Our target is a DUF4440 domain-containing protein from Bacteroidota: MVIVCCIGGTKVKIKPSLKNPKSEHLSQTSVMKKSVAFLFLLAFNACSDLPSAKELERIKKEVIETELAFTRMAADSRIEAAFLHYAAKDAVLKRGNKLIAGFDSISAYLVENKQAGAELTWYPDFSDVAASGDLAYTYGKFVYSFPDSTGTIRKQEGIFHTVWKRQTDGKWKFVWD

Our starting design is a 63-residue minibinder: QPASFDGNNPEAIDAMYENYQQYQQRRRQNGGADDEALDDEFYDQMKQLIEKYREQERERAQQ

The two are predicted to dock like this:
């Protein structure tokens, strides 16, 4: 009986001997050691392509800085302009029980729901970055304020939850807000 | 410059990030427990930083 083994595209023919089970065992053990070493090397190289722990901390800082720039832009200009600047093409806004999907739908929604004199501020309480370095999330509190018909400032508070994805140009855009 | 805004005042962002780091450190010292007074202080400091740098940018643009 001839046993053909394929390891890494190399075919190895092994002829068993009824009188030498130790030599057959040792031969299989040697092949297993080489295969385990090869698989370990492939796994190690795949892990070495991921960002280091120091690099992930730098990336976490990037995500936080992006969130801070986003809330600062909303404070310094129009809220809708800030959202459209930071929205990915395939972003989704969750509002109540509705999902507003895609950049054009988000743009139309923000224009239709614009509130004169409104302010929206938020700051992250927390962030985390995936081991891949290209997906992150943040959350925190927001304050939305606007003047009512009498000029009295009304305030609404809540929790935001943003998912960020690194774009092909290296910049962060939200894909979920 | 045009009125387009890209969030690119590195001094302002650096100051806001330092405030965020101090907040995170104080949160860790409390074991991550909910602390409304700490949260309010953090939000107030962030608002003050935004106002501070907006005023500085306005003054620089007038020079």
């Amino acid at each position: 009986m001839v046993i053909v083994c394929c390891i890494g595209g190399t075919k190895v023919k092994i002829k068993p001997s009824l009188k030498n089970p130790k030599s057959e065992h040792l031969s299989q053990t040697s092949v297993m050691k080489k295969s385990v070493a090869f698989l370990f090397l492939l796994a190690f190289n795949a892990c070495s392509d991921l960002p280091s722990a120091k690099e992930l901390e730098r990336i976490k800082k990037e995500v936080i800085e992006t969130e801070l720039a986003f809330t600062r832009m909303a404070a310094d200009s129009r809220i809708e302009a800030a959202f459209l600047h930071y929205a990915a093409k395939d972003a989704v806004l969750k509002r109540g029980n509705k999902l507003i999907a895609g950049f054009d739908s988000i743009s139309a929604y923000l224009v239709e729901n614009k509130q004169a004199g409104a302010e929206l501020t938020w700051y992250p309480d927390f962030s985390d970055v995936a081991a891949s370095g290209d997906l992150a999330y943040t959350y925190g509190k927001f304050v939305y304020s606007f003047p009512d018909s009498t000029g009295t400032i009304r305030k609404q508070e809540g929790i935001f939850h943003t998912v960020w994805k690194r774009q092909t140009d290296g910049k962060w855009k939200f894909v979920w807000d | 410059q045009p009125a387009s805004f890209d969030g690119n005042n590195p001094e302002a962002i650096d100051a806001m990030y330092e405030n965020y780091q101090q907040y995170q450190q104080r949160r860790r010292q409390n074991g991550g427990a909910d602390d409304e007074a700490l949260d309010d202080e953090f939000y107030d400091q962030m608002k003050q930083l935004i106002e501070k740098y907006r005023e500085q940018e306005r003054e620089r643009a007038q020079q």

The site has two parts: a helical face of the target, from Lys61 to Asp76, and neighbouring strands carrying Tyr123, Asp125 and Lys141. The binder meets them with two helices. Every structure and binding effect we discuss is computed, with nothing measured. Each candidate is made from, and compared with, the best design so far, which I call the template.

We begin with Y43L/K47Q, in binder helix 2. Tyr43 rests against target Tyr123 and Lys141 and hydrogen-bonds to the lysine's backbone, while Lys47 grazes Tyr123. With these mutations in place, predicted binding falls. Leu43 keeps only Tyr123, and Gln47 finds no lasting partner. Leucine probably lacks the reach and the hydroxyl needed to span these strands.

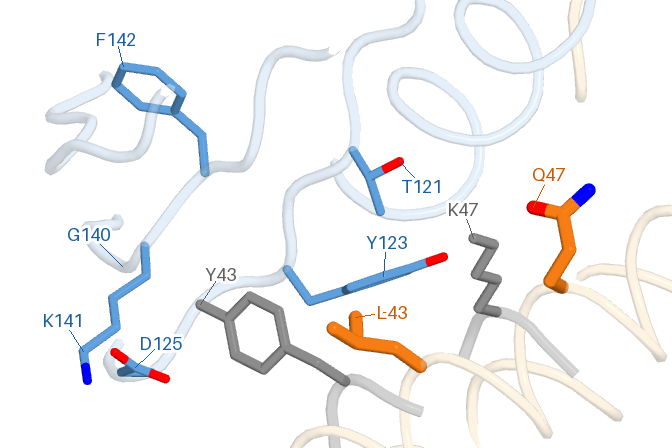
Y43L/K47Q near target Tyr123, Asp125 and Lys141, with old side chains gray, new ones orange and target residues blue. The close-ups each come from a single predicted structure, whose polar contacts are dashed; some don't hold up in repeat predictions, and the text doesn't count them.

Next is Y23F/D39A. Binder Tyr23 hydrogen-bonds to target Asp125, and binder Asp39 forms a salt bridge with target Lys141. The computed verdict is strongly unfavorable. The binder can no longer be placed reliably, so although both mutations remove polar groups, we cannot say which matters.

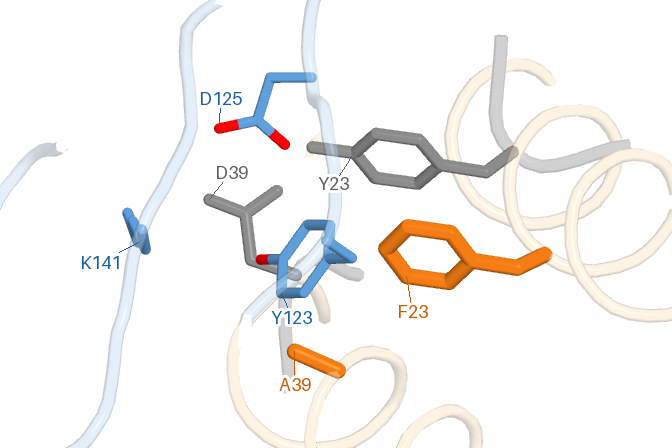
Y23F/D39A beside target Tyr123, Asp125 and Lys141.

Consider I13E/Q24K, in helix 1. Binder Ile13 lies against target Glu65, Leu68 and Ala69, and binder Gln24 hydrogen-bonds to the backbone of target Asp125. The prediction for this pair: very unfavorable. No dependable complex emerges, though a carboxylate would plausibly be unwelcome beside hydrophobic Leu68 and acidic Glu65.

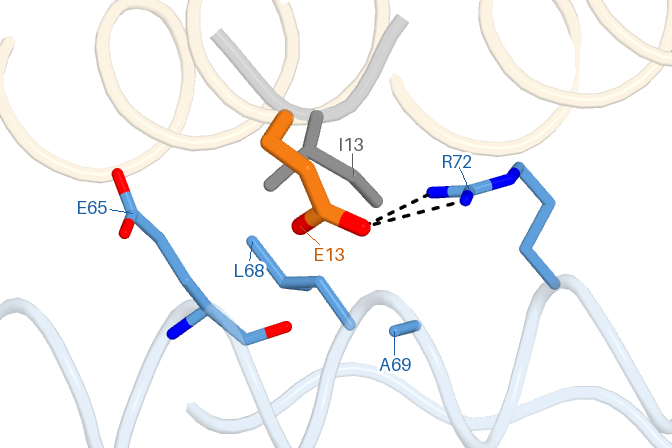
I13E beside target Glu65, Leu68, Ala69 and Arg72.

P2D/Y23H changes Pro2, a binder loop residue with no lasting target contact, and returns to Tyr23, the partner of target Asp125. Once these are in the sequence, affinity is expected to be higher, and this becomes the template. Neither new residue holds the target steadily, and binder Asp39 now sits near the like-charged Asp125, so the contacts do not explain the gain. They do suggest that Tyr23's hydrogen bond is dispensable.

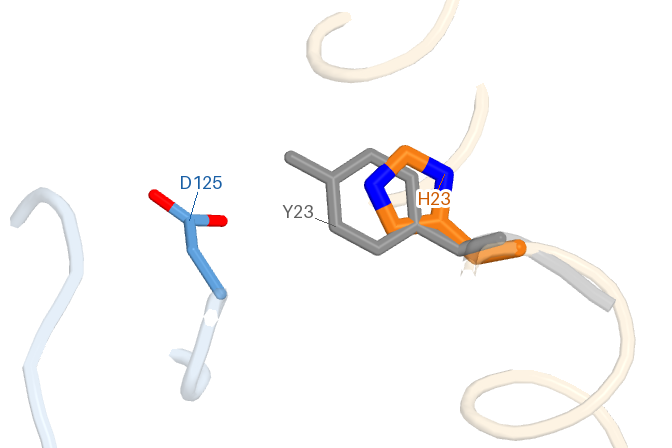
Y23H beside target Asp125.

Now take D6P/Y17F. In this template, binder Asp6 hydrogen-bonds to target His85 and pairs with Lys171, while binder Tyr17 covers target Lys61, Ile64 and Glu65. The candidate's modelled affinity drops sharply, and its placement is uncertain. Proline may constrain the loop, or the tyrosine hydroxyl may matter beside those charged residues.

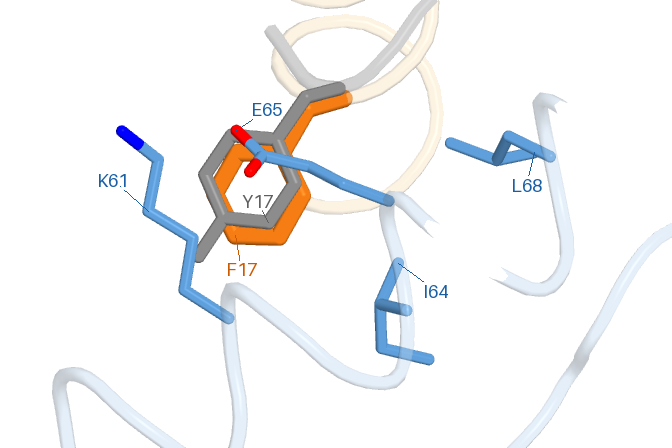
Y17F beside target Lys61, Ile64 and Glu65.

M46L/E57Y brings us back to helix 2. Binder Met46 touches target Leu68 and Tyr123, and binder Glu57 pairs with target Arg72, close to Asp76. The affinity prediction points steeply down. Leu46 only brushes target Thr121 and Trp122, and Tyr57 makes no lasting contact. A branched side chain may fit poorly where methionine reached across the site, though the lost salt bridge could also contribute.

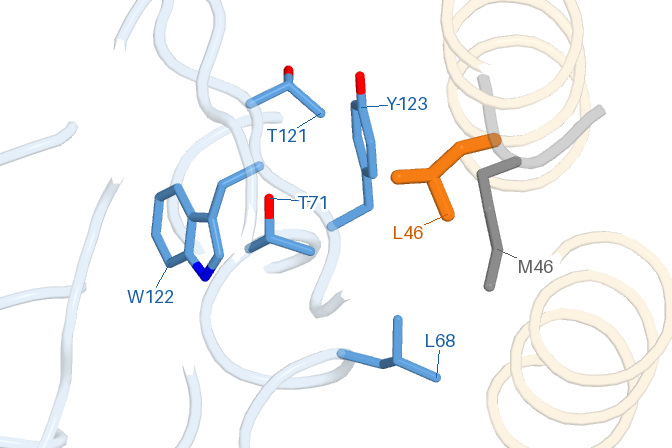
M46L among target Leu68, Thr121, Trp122 and Tyr123.

In D6F/Y43Q, we replace binder Asp6, the link to target His85 and Lys171, and binder Tyr43, which engages target Tyr123, Asp125 and Lys141. With both in place, predicted binding weakens. Phe6 skims target Met73 and Ser77, and Gln43 retains only Tyr123. As with leucine earlier, a smaller residue seems unable to do the tyrosine's job.

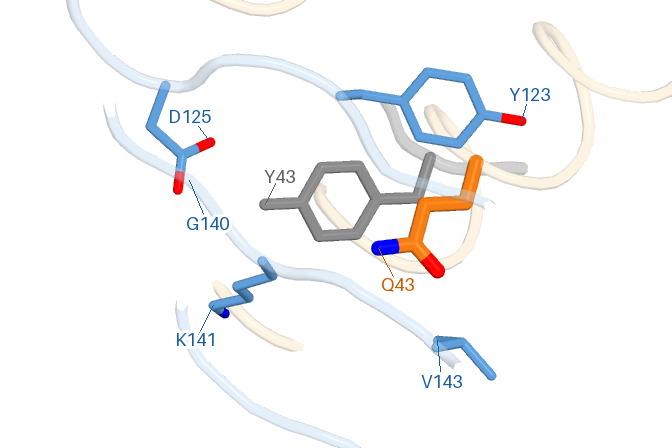
Y43Q beside target Tyr123, Asp125 and Lys141.

Our next candidate is G7E/D14P. Binder Gly7 grazes target Arg72, and binder Asp14 sits near another acid, target Glu65. The computed call is unfavorable. Neither replacement stays in touch with the target. The like-charge pairing goes, but so do binder Glu57's salt bridge and binder Tyr43's bond to the target backbone. Proline may disturb helix 1 enough to outweigh any relief.

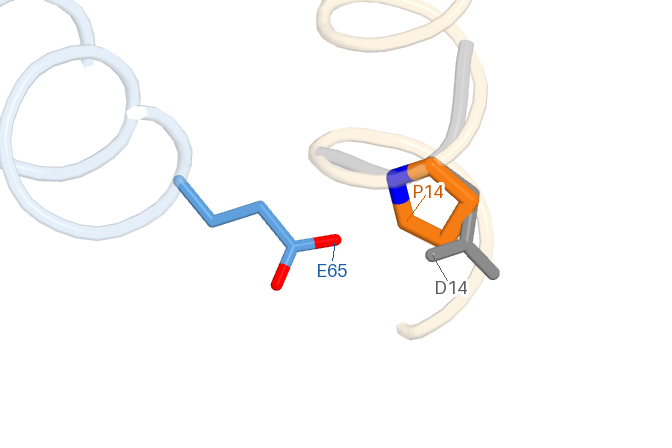
D14P beside target Glu65.

Then comes S4D/I50Q. Binder Ser4 has no regular partner, while binder Ile50 leans on target Ala75 and Tyr123. The predicted effect: favorable, so both mutations enter the template. Gln50 keeps the contact with Tyr123 and adds a hydrogen bond to it, and binder Met16 now reaches that ring too. Those gains may explain the result, although Asp4, which makes no lasting contact, could contribute indirectly.

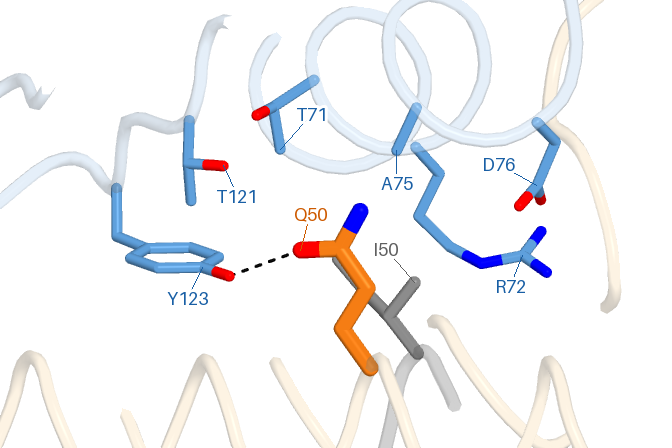
I50Q among target Thr71, Arg72, Ala75 and Tyr123.

F5S/M46W alters binder Phe5, which brushes target Met73 and Ser77, and binder Met46, which rests on target Tyr123. Once these are introduced, expected affinity is far lower. There is no trustworthy arrangement to inspect, but tryptophan may be too bulky for the space between the target's helix and strand.

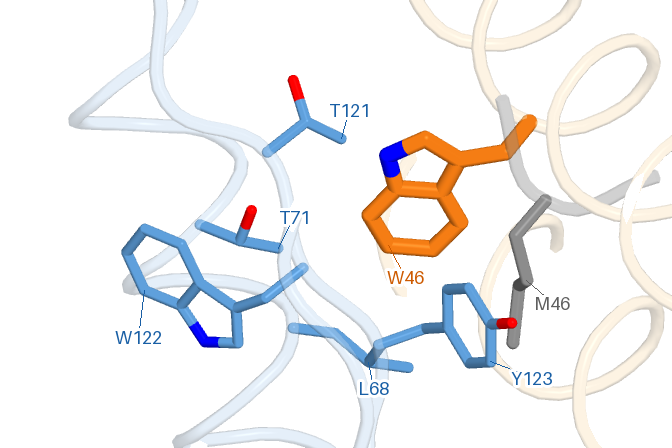
M46W among target Leu68, Thr71 and Tyr123.

With K47Q/Q50M, we change two binder residues that lie against target Tyr123, Gln50 also hydrogen-bonding to it. This candidate's modelled affinity increases, and it becomes the template. Gln47 now supplies the hydrogen bond, while Met50 spreads across target Thr71, Arg72, Ala75 and Tyr123. Binder Arg27 also gains a salt bridge to target Asp125. The mutations appear to divide the polar and packing roles between them. Remember that K47Q lost ground alongside Y43L, so its value alone is unknown.

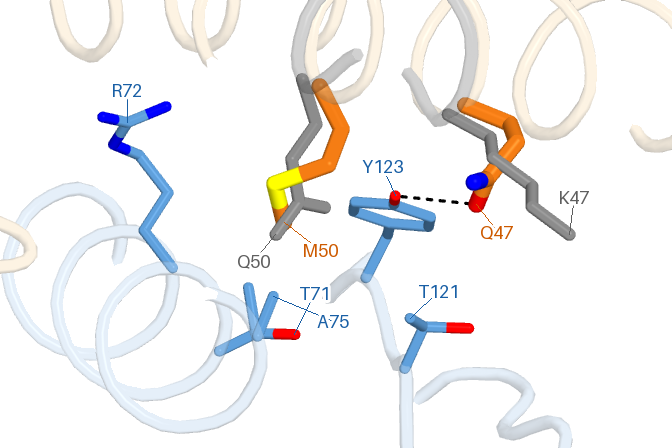
K47Q/Q50M among target Thr71, Arg72, Ala75 and Tyr123.

Turn to G7I/R54I. Binder Gly7 lightly touches the target helix, where binder Arg54 bonds to the backbone of target Ala75 and pairs with Asp76. Predicted affinity heads sharply down. The binder adopts a different orientation, with Ile7 on target Met73 and Ile54 on target His85. Losing the arginine's anchorage, adding bulk to the loop, or both could be responsible.

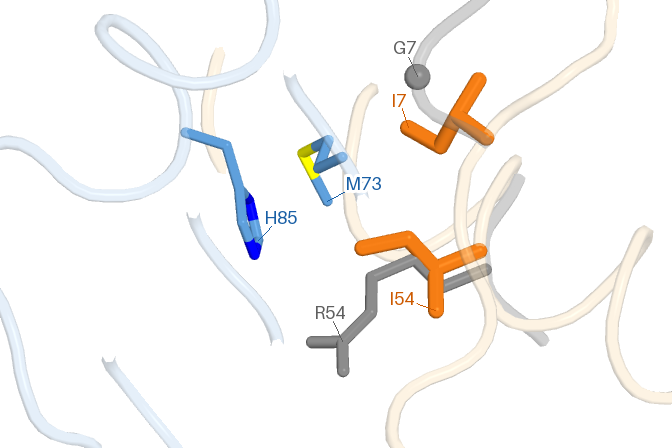
G7I/R54I near target Met73 and His85, with the old binder laid onto the new pose.

In N8Y/Y20L, binder Asn8 starts without a lasting contact, whereas binder Tyr20 lies over target Ile64, Pro124 and Asp125 and bonds to the backbone of Ser127. With this pair in place, computed binding falls steeply. The binder shifts, Tyr8 settles on target Leu68 and Arg72, and Leu20 keeps only Ile64 and Asp125. The new loop contacts apparently cannot make up for the disturbance along helix 1.

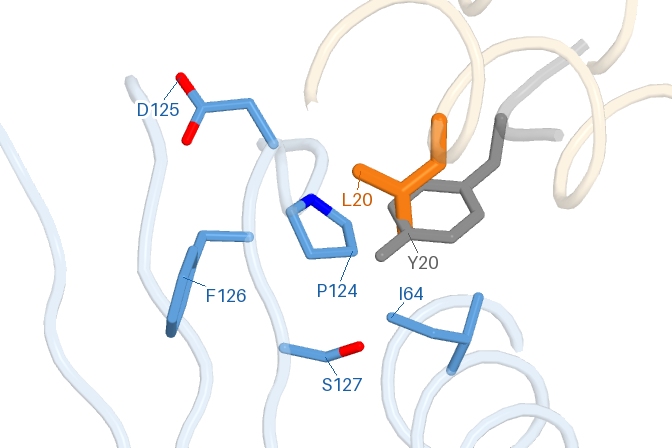
Y20L beside target Ile64, Pro124, Asp125 and Ser127.

Now for N9Q/M16L. Binder Asn9 just reaches target Arg72, and binder Met16 spans target Leu68, Arg72 and Tyr123. The prediction comes out unfavorable. Gln9 rests against Arg72, but Leu16 holds only Leu68, and binder Glu57 loses its salt bridge. Methionine's length probably helps tie the two parts of the site together.

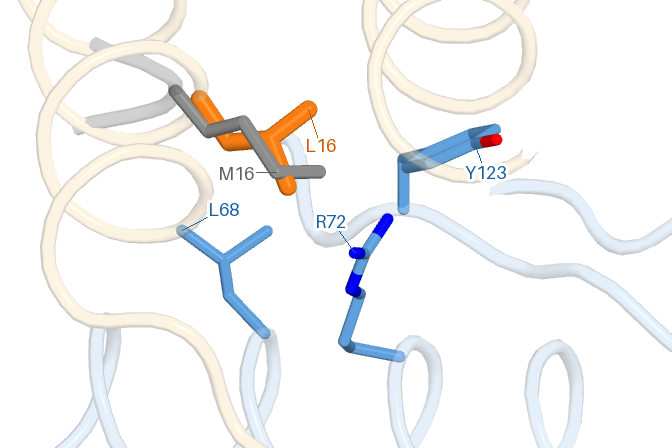
M16L beside target Leu68, Arg72 and Tyr123.

G7E/I13Y revisits binder Gly7, which skims the target helix, and binder Ile13, seated on target Glu65, Leu68 and Ala69. The modelled effect: strongly unfavorable. Glu7 has no steady partner and Tyr13 keeps the same neighbours, but binder Ala12 and Met16 lose target Arg72. The larger ring may wedge the helices apart, though G7E has now appeared in two losing candidates and could share the blame.

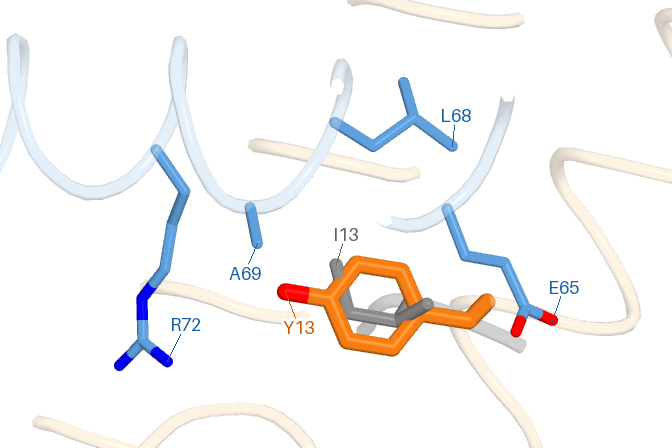
I13Y beside target Glu65, Leu68, Ala69 and Arg72.

Take R27N/M46L. Binder Arg27 grips target Asp125 through both charge and a backbone hydrogen bond, and binder Met46 bridges target Leu68 and Tyr123. Once both are replaced, affinity is expected to be much lower. Asn27 lets go of the target, and Leu46 keeps only Tyr123. Shorter reach is a plausible problem at either position.

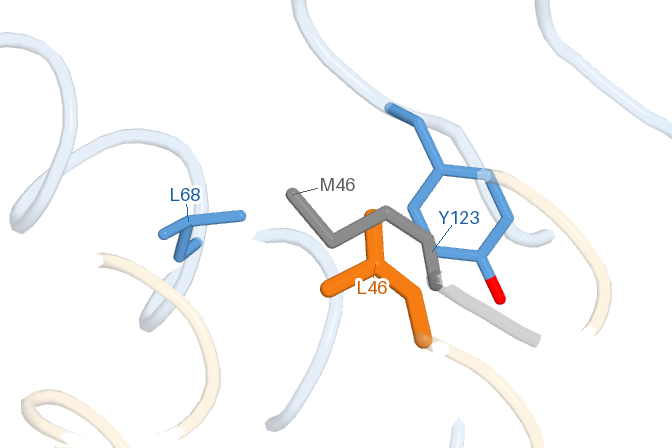
M46L beside target Leu68 and Tyr123.

The best design is therefore the template that emerged from K47Q/Q50M. Relative to the start it carries P2D/S4D/Y23H/K47Q/I50M, and it is predicted to bind far better, with a confidently modelled interface.

Here is its sequence: QDADFDGNNPEAIDAMYENYQQHQQRRRQNGGADDEALDDEFYDQMQQLMEKYREQERERAQQ

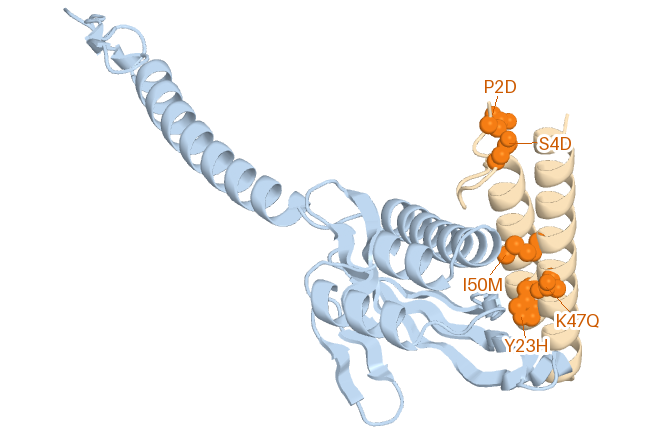
The whole final complex, with the target pale blue, the binder pale orange and side chains that differ from the start as orange spheres.

So what does this target want? Because the mutations came in pairs, preferences at single positions remain inferences. On binder helix 1, the predictions favor a compact hydrophobic residue at 13 against target Leu68, a long, flexible methionine at 16, and tyrosines at 17 and 20 around target Ile64. Binder Gln24 and Arg27 supply hydrogen bonds and positive charge for target Asp125.

On binder helix 2, they favor surrounding target Tyr123 with a tyrosine at 43, methionines at 46 and 50, and a hydrogen-bonding glutamine at 47. Binder Arg54 and Glu57 complement the charges of target Asp76 and Arg72.

The predictions argue against leucine in place of binder Met16 or Met46, large rings at 13 or 46, an acid at 13, smaller replacements for the tyrosines at 20 and 43, proline within helix 1, and added bulk at Gly7. Above all, they favor flexible hydrophobic side chains that reach both the target's helix and its Tyr123, with matched polar partners around them.